# A nanobody against a helical surface of a cyclodeaminase/cyclohydrolase

A phenylalanine, followed directly in the sequence by a lysine, sits on one of the helices of a cyclodeaminase/cyclohydrolase domain-containing protein from Planctomycetota. This protein is the target, and the binder is a nanobody of 125 residues.

Target sequence: MRQNTLEQFCEKLSAKTPTPGGGSVAALSGALACSLGSMVARFSKDDSTAERWDKRRNRFLDLILEDSQAYDGVSAVFKLAKEDPARPGRMQEALLKAAQPPAEGLRLIASFIAELAEFAPKAKGSVASDLAVSAYQSEAAGRGFLLNVRANTSMLKDKAVGAPLEAEAAKNLEALLAGTKRVREVVNG

Starting nanobody: QVQLQESGGGLVQAGGSLRLSCAASGGTSSFAAMGWFRQAPGKEREFVAASVKYKGMTYYADSVRGRFTISRDNAKNTVYLEMNSLKPEDTAVYYCAADEDFDFGGEEESYYDFWGQGTQVTVSS

Predicted complex (target, then binder):
């Protein structure tokens, strides 16, 4: 997936196949947000920040594959024999595991937007609009990640198992939305 | 008292199309999986397709992939099977099946608690 051309990725995404899907798109949005951040940092002569955000971008690119792997883990349980004594536990384990990549993605993008908001006043005016685009991509990523967390945790039988992850994800989205607003205010003001 | 009622079967020439429907009544409005099985004369009942609640996943037997499409209308508690490019070997009684709660269904009959009466599909050459 990381080695696909943009056209190849979009063709796969639009096909009648379960992966890549919305979780992969959320991860790609996160990677795009960080890429724009790195570009702005380089134009602002802050190479160390750019390199840090490049590493963040690469982690989002890895989450594209991890989303598909998590989906495959859940799908594999569907094919187990019903009488397999491990099947009920494996389904619940697979669902909880599948919620982890989007939860991590939401943590990463909330942290990124906080850093971007602190950086924004230092950015060269010629790239200010790219900060705003980065913020919009961050919001898209975060909202997509929350949906994917809930798509998995809503299927857990013991709601106490998923509740901490859901609460963390919701808190990170709230922080993300506040951060994106701060970036846009700096850009417009 | 869950009841599944199939409709839409019939006689069609090879290459033709049919759409099967299965309406669920008399039970919960939420099924973990709904699907279709078929049984040709003298053969065991075999899996055709399933629609699973988790992320709207769909599964198809290899013999029907690309020709058949399963879909759900959750508001009507109804599952559909659109069958295109029909072949004589698709001739069978088609059964709707539903799995109420936990295991997301499966390709085996034992995963499904509720079954319809069946509808005949005959594909002539």
């Amino acid at each position: 997936m990381r080695q696909n051309t943009l056209e190849q990725f979009c063709e796969k995404l639009s096909a009648k196949t379960p992966t890549p899907g919305g979780g992969s798109v959320a991860a790609l949005s996160g990677a795009l947000a960080c890429s724009l951040g790195s570009m702005v940092a380089r134009f602002s002569k802050d190479d160390s920040t750019a390199e840090r955000w490049d590493k963040r971008r690469n982690r989002f690119l890895d989450l594209i594959l991890e989303d598909s792997q998590a989906y495959d883990g859940v799908s594999a349980v569907f094919k187990l024999a019903k009488e397999d004594p491990a099947r009920p536990g494996r389904m619940q384990e697979a669902l909880l595991k599948a919620a982890q990549p989007p939860a991590e993605g939401l943590r990463l993008i909330a942290s990124f937007i906080a850093e971007l908001a602190e950086f924004a006043p230092k950015a060269k005016g010629s790239v200010a609009s790219d900060l705003a685009v980065s913020a919009y991509q961050s919001e898209a990523a975060g909202r997509g990640f929350l949906l994917n967390v809930r798509a998995n945790t809503s299927m857990l039988k013991d709601k106490a198992v998923g509740a901490p992850l859901e609460a963390e994800a919701a808190k990170n989205l709230e922080a993300l939305l506040a951060g994106t607003k701060r970036v846009r205010e700096v850009v417009n003001g | 008292q869950v009841q599944l009622q199939e409709s839409g079967g019939g006689l069609v020439q090879a290459g033709g199309s049919l759409r099967l429907s299965c309406a669920a009544s008399g039970g919960t409005s939420s099924f973990a999986a709904m699907g279709w099985f078929r049984q040709a004369p003298g053969k065991e009942r075999e899996f055709v397709a399933a629609s699973v609640k988790y992320k709207g996943m769909t599964y198809y037997a290899d013999s029907v992939r690309g020709r058949f499409t399963i879909s759900r209308d959750n508001a009507k508690n109804t599952v559909y099977l659109e069958m295109n490019s029909l072949k004589p070997e698709d001739t069978a009684v088609y059964y709707c099946a539903a799995d109420e709660d936990f295991d997301f269904g499966g390709e085996e009959e034992s995963y499904y608690d509720f079954w319809g009466q069946g509808t005949q599909v005959t594909v002539s050459s």

Every structure here is computed, and every statement about binding is inferred from those models without measurement. Residues are numbered sequentially along each chain, not by an antibody scheme. In each round a script applies changes to the incumbent, the best design so far. Changed positions always belong to the binder.

## CDR3 and the target's phenylalanine

Round 1 changes F to L at position 102 and G to L at position 106, both in CDR3, and is predicted to benefit binding. The starting design has no reliable placement on the target, whereas the variant rests L102 against target F78 and M155. Binder L106 also lies against F78 and forms a backbone-to-backbone hydrogen bond with it. Leucine plausibly suits these nonpolar neighbours, though neither change can be credited separately. The variant becomes the incumbent.

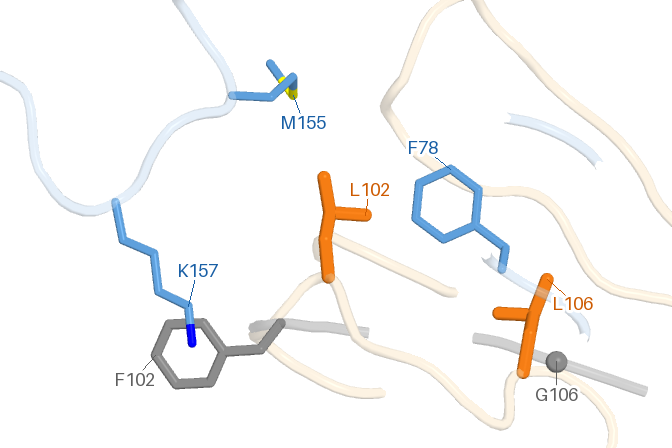
F to L at position 102 and G to L at position 106, with old side chains in gray, new ones in orange, and target F78, M155 and K157 in blue. Dashes in these pictures mark polar contacts in a single prediction; only those that persist from model to model count as bonds in the text.

Round 2 changes Y to H at position 59 in CDR2 and Y to F at position 111 in CDR3, and the computed verdict is neutral. Binder Y59 hydrogen-bonds to target S75 and leans on F78 and K79, while histidine keeps only the K79 contact. Either ring at 111 merely grazes target K82. Other contacts shift, and a new salt bridge from binder D103 to target R87 may offset the losses. The incumbent stays.

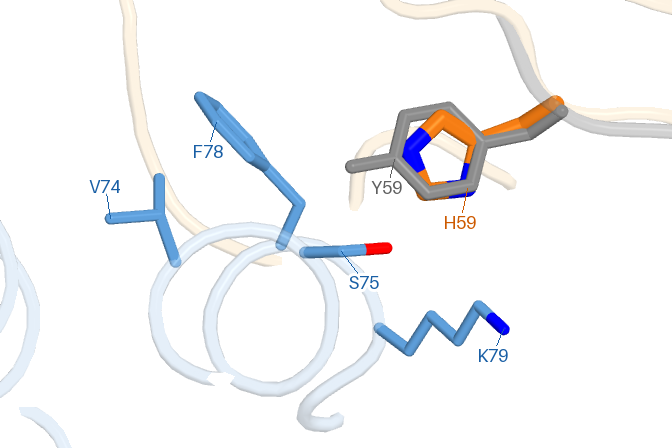
Y to H at position 59, beside target V74, S75, F78 and K79.

## The nonpolar surfaces facing positions 54 and 104

Round 3 changes Y to S at position 54, L to N at position 106 and E to D at position 108, and predicted binding strength shrinks greatly. In the incumbent, Y54 of CDR2 lies among target V74, F78, L95 and M155 and hydrogen-bonds to N152. Binder L106 meets target F78, and binder E108 meets target A81. The variant cannot be placed with confidence. Serine is probably too small to replace the ring, although the other changes may contribute.

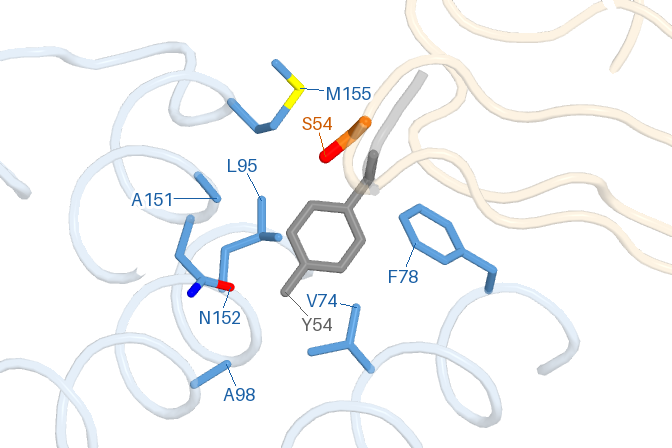
Y to S at position 54, overlaid on the incumbent's pose among target V74, F78, L95, N152 and M155.

In round 4, with Y to R at position 54 and E to I at position 107, the nanobody is expected to bind far less avidly. No dependable pose remains. Binder E107 only brushes target K79 in the incumbent, so suspicion falls on position 54, where arginine would bring a charge into largely nonpolar surroundings.

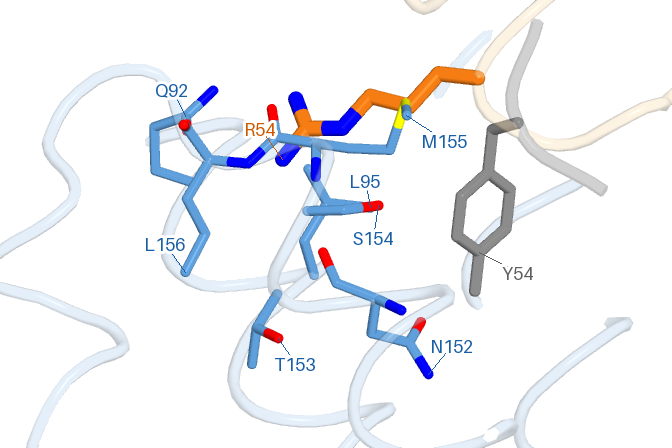
Y to R at position 54, overlaid on the incumbent's pose near target Q92, L95, N152 and M155.

When round 5 introduces Y to T at position 54 and F to L at position 104, modelled affinity falls sharply. The incumbent's F104, in CDR3, contacts a broad stretch of the target that includes V77, L80, R87, P88 and M91. The variant has no settled position, perhaps because smaller side chains cannot cover the surfaces that the two rings occupy.

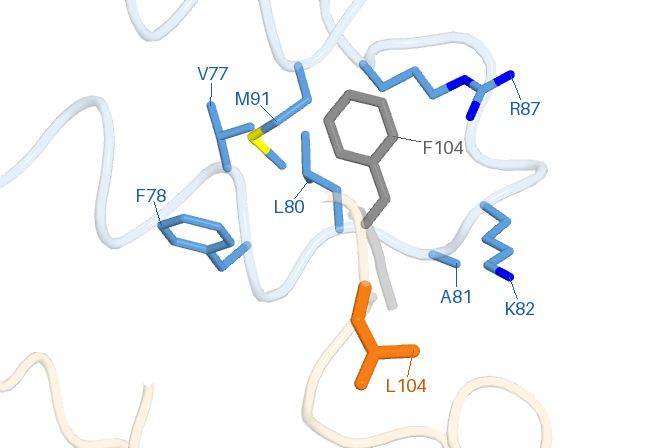
F to L at position 104, overlaid on the incumbent's pose beside target V77, L80, R87 and M91.

Round 6 combines Y to L at position 54, D to E at position 101 and F to L at position 104, and is predicted to be detrimental to binding. The placement is again uncertain. Besides removing both rings, the variant lengthens binder D101, which forms a salt bridge with target K157. Nonpolar character alone seems insufficient at 54 and 104, though the altered acid clouds that inference.

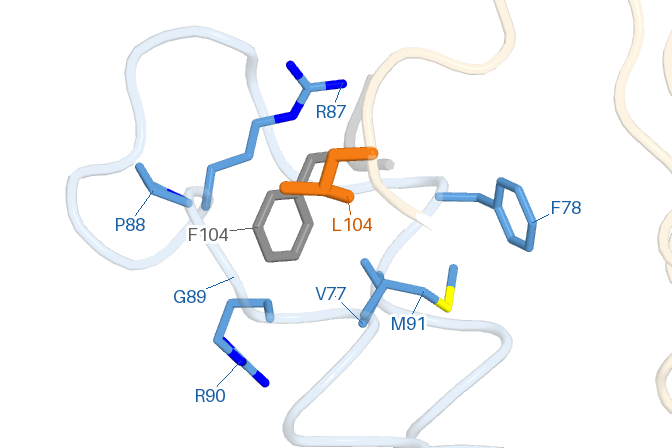
F to L at position 104, with target V77, F78, R87, P88 and M91.

Round 7 changes M to R at position 57, F to I at position 104 and G to D at position 105, and the computed effect on binding is destabilizing. In the incumbent, M57 of CDR2 lies across target Y71, V74, S75 and F78, while binder G105 shares a backbone hydrogen bond with target L80. The variant yields no trustworthy pose. Charge at 57, a missing ring at 104 or reduced backbone freedom at 105 could each be responsible. The round 1 design remains the incumbent.

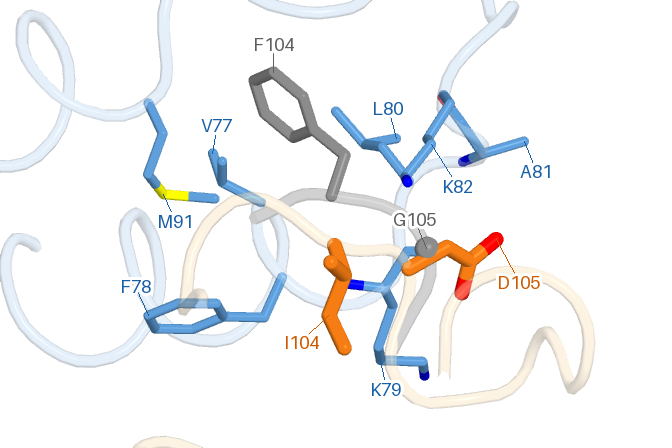
F to I at position 104 and G to D at position 105, overlaid on the incumbent's pose near target V77, F78, L80 and M91.

## The polar residues around the site

Round 8 changes Y to H at position 59, L to G at position 106 and E to D at position 108, and predicted binding strength grows greatly. Binder H59 gives up the tyrosine's hydrogen bonds but rests against target S75, F78 and K79. The restored glycine at 106 loses the backbone hydrogen bond and scarcely reaches F78. The acid at 108 moves from target A81 to K82, a favorable charge, but also nears the like-charged E83. Around target F78, binder A50 gains contact while Y54 and M57 lose it.

These contacts do not readily explain so large a gain. Glycine may let CDR3 settle differently, but no change is isolated. All three pass into the new incumbent, alongside L102.

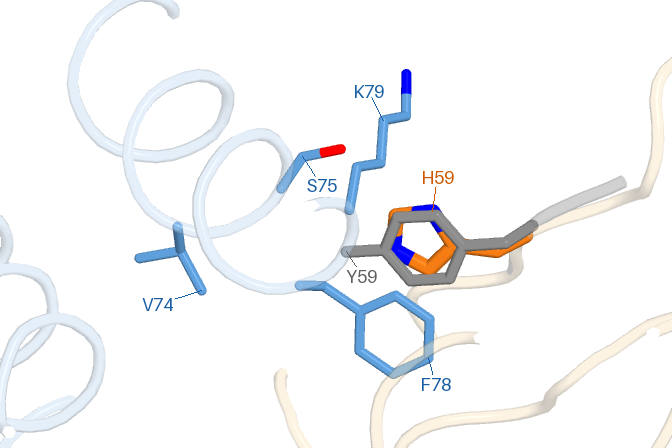
Y to H at position 59, with target V74, S75, F78 and K79.

In round 9, with K to L at position 55 and Y to F at position 111, the nanobody is expected to bind much as before. Leucine at 55, in CDR2, keeps the contacts with target Y71 and A151 but loses a hydrogen bond to N148. Phenylalanine at 111 stays against target K82 and R87, adds A81 and loses a hydrogen bond to R87. Packing therefore seems to matter more than hydrogen bonding at these positions. Neither change is kept.

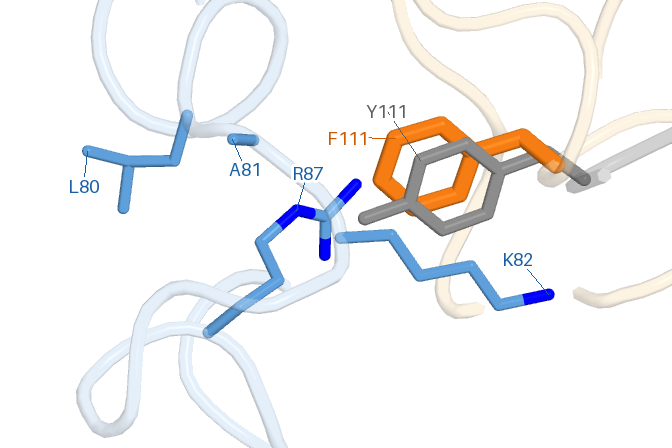
Y to F at position 111, beside target L80, A81, K82 and R87.

## The middle of CDR3 and its CDR2 partners

When round 10 introduces M to F at position 57, D to E at position 101 and G to V at position 105, modelled affinity falls steeply. The incumbent holds M57 against target Y71, V74 and S75, pairs its D101 with target K157, and has G105 just within reach of target F78. The variant lacks a credible pose. Every replacement is larger, so crowding is a reasonable guess, but its location is unknown.

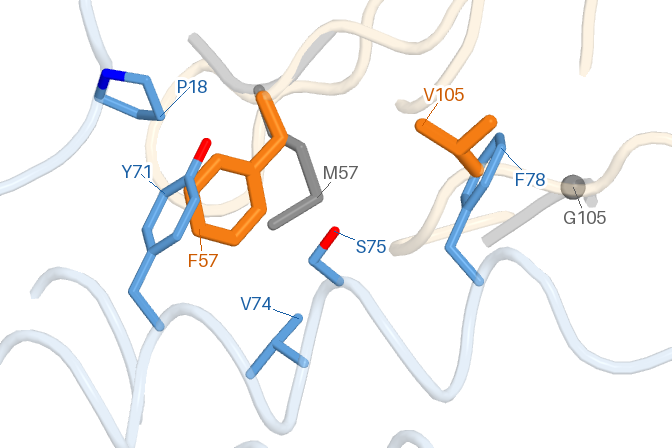
M to F at position 57 and G to V at position 105, overlaid on the incumbent's pose near target Y71, V74, S75 and F78.

Round 11 changes G to R at both positions 105 and 106, and is predicted to be severely detrimental to binding. The glycines only skim target F78, yet without them the nanobody has no reliable placement. Arginines may restrict the loop's shape, and they would add positive charge near target K79, K82 and R87.

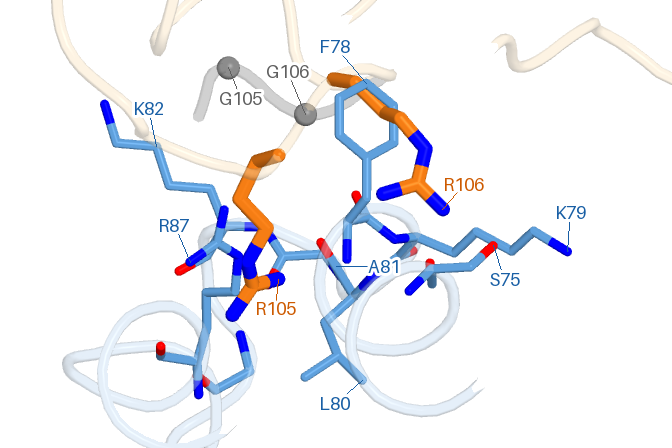
G to R at positions 105 and 106, overlaid on the incumbent's pose near target F78, K79, K82 and R87.

Round 12 changes Y to Q at position 54 and L to I at position 102, and the computed verdict is strongly destabilizing. The incumbent's Y54 contacts target Y71, V74 and L95 and hydrogen-bonds to N152. Its L102 lies against target M155 and K157, with a backbone hydrogen bond to Q92. The variant cannot be positioned with confidence. Glutamine, like every replacement tried at 54, lacks an aromatic ring, although isoleucine's branching near the backbone may also disturb CDR3.

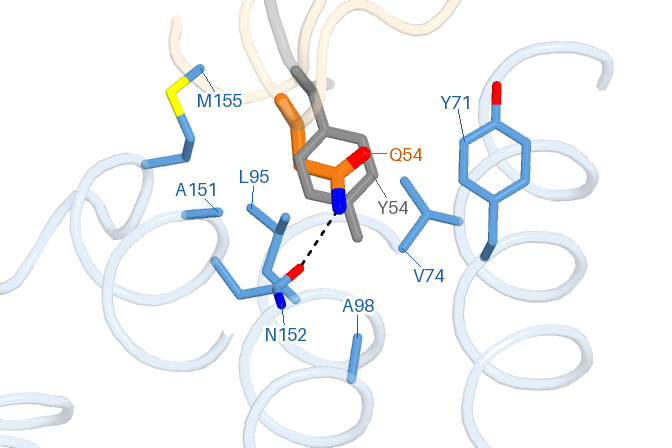
Y to Q at position 54, among target Y71, V74, L95 and N152.

In round 13, with D to Y at position 103 and Y to R at position 111, the nanobody is expected to bind much less avidly. Both original residues engage target R87, D103 through a salt bridge and Y111 through packing and a hydrogen bond. No convincing pose survives. Removing an acid and adding a base plausibly works against this positively charged loop.

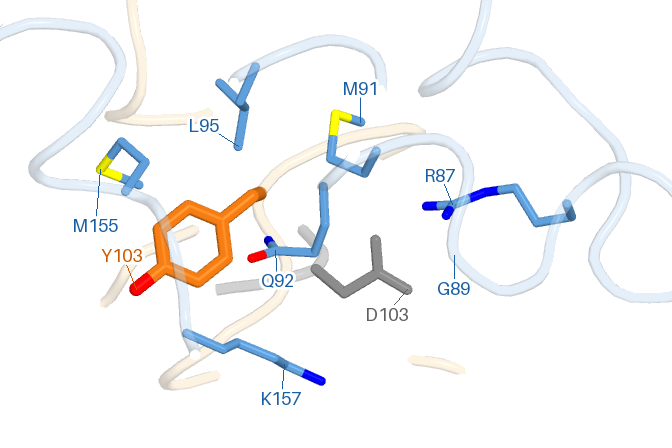
D to Y at position 103, overlaid on the incumbent's pose near target R87, M91, Q92 and K157.

## Position 55 and the flanks of CDR3

When round 14 introduces K to L at position 55, E to P at position 109 and Y to F at position 111, modelled affinity holds. Positions 55 and 111 behave as in round 9, keeping their packing and losing their hydrogen bonds. Neither residue at 109 touches the target consistently, which may explain why proline is tolerated. The round 8 design remains the incumbent.

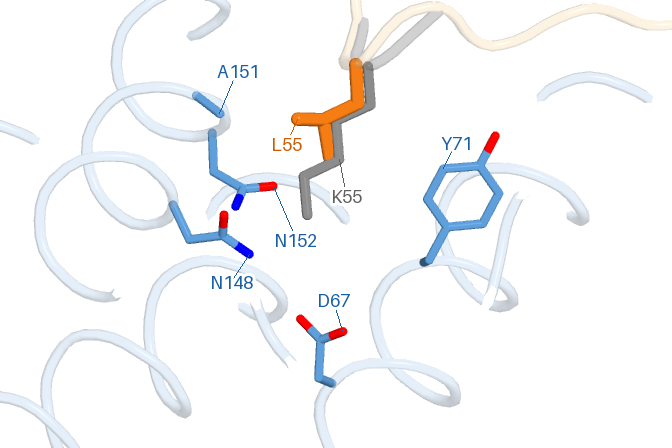
K to L at position 55, beside target D67, Y71, N148 and A151.

Round 15 combines K to L at position 55, D to S at position 99 and G to A at position 106, and is predicted to be highly detrimental to binding. Leucine at 55 makes the same contacts as in the neutral variants, which points toward the other changes. Position 99 has no persistent target contact before or after, while binder A106 now presses on target F78. Elsewhere, binder A50 leaves target F78, binder F104 leaves target M91, and binder L102 loses its hydrogen bond to target Q92. Either CDR3 change might have reshaped the loop, and the variant is discarded.

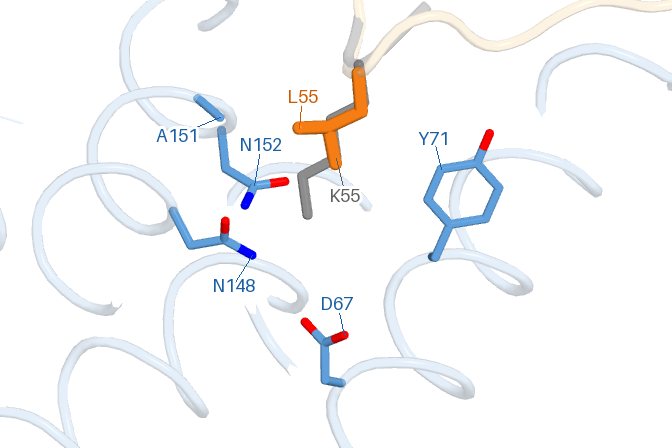
K to L at position 55, with target Y71, N148, A151 and N152.

Round 16 changes Y to F at position 111 and Y to W at position 112, and the computed effect on binding is stabilizing. Binder F111 stays against target K82 and R87 without the hydrogen bond. Tyrosine at 112 hardly reaches target F78, whereas the larger tryptophan rests against it. Binder F47, in the framework, also gains contact with F78 as F104 loses it, and binder D103 gains a salt bridge to target K157. Since F111 has otherwise appeared in neutral variants, tryptophan is the likelier cause, though it is never tested alone. Both changes are kept.

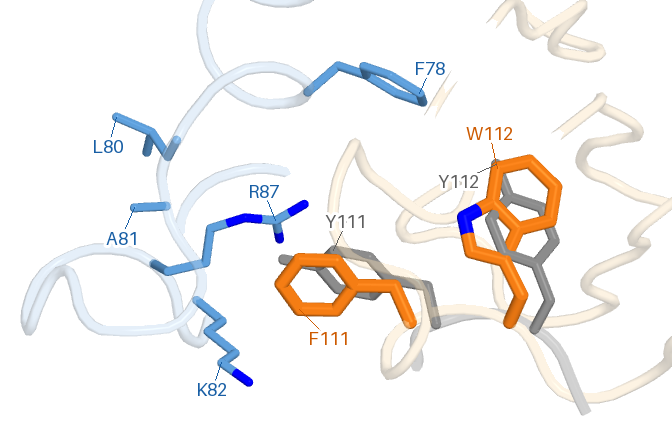
Y to F at position 111 and Y to W at position 112, beside target F78, K82 and R87.

## The whole interface

The round 16 design is the best overall, with a confidently modelled interface and far better predicted binding than the start. It carries Y to H at position 59, F to L at position 102, E to D at position 108, Y to F at position 111 and Y to W at position 112.

Final nanobody: QVQLQESGGGLVQAGGSLRLSCAASGGTSSFAAMGWFRQAPGKEREFVAASVKYKGMTHYADSVRGRFTISRDNAKNTVYLEMNSLKPEDTAVYYCAADEDLDFGGEDESFWDFWGQGTQVTVSS

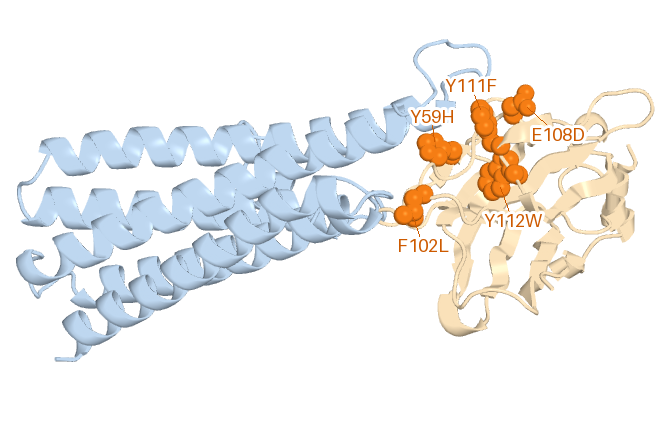
The final complex, with the target in pale blue, the binder in pale orange and the side chains that differ from the start as orange spheres.

The predictions favor a binder that surrounds target F78 with aromatic and small nonpolar side chains, here F47, A50, V52, H59 and W112. They favor tyrosine at 54, which covers target Y71, V74 and L95 while hydrogen-bonding to N152, with a flexible methionine nearby at 57. Leucine at 102 and phenylalanine at 104 together cover target M91, L95 and M155. Short acids at 101, 103 and 108 complement target K157 and K82. Position 55 accepts lysine or leucine, 109 tolerates proline, and 111 accepts tyrosine or phenylalanine.

Because the changes always come in groups, the cautions are inferences. The models argue against losing the rings at 54 and 104, adding arginine opposite the target's basic residues, or enlarging the final design's glycines at 105 and 106. Binder D99 is also best left in place, since a residue with no lasting target contact may still shape the loop that meets the target.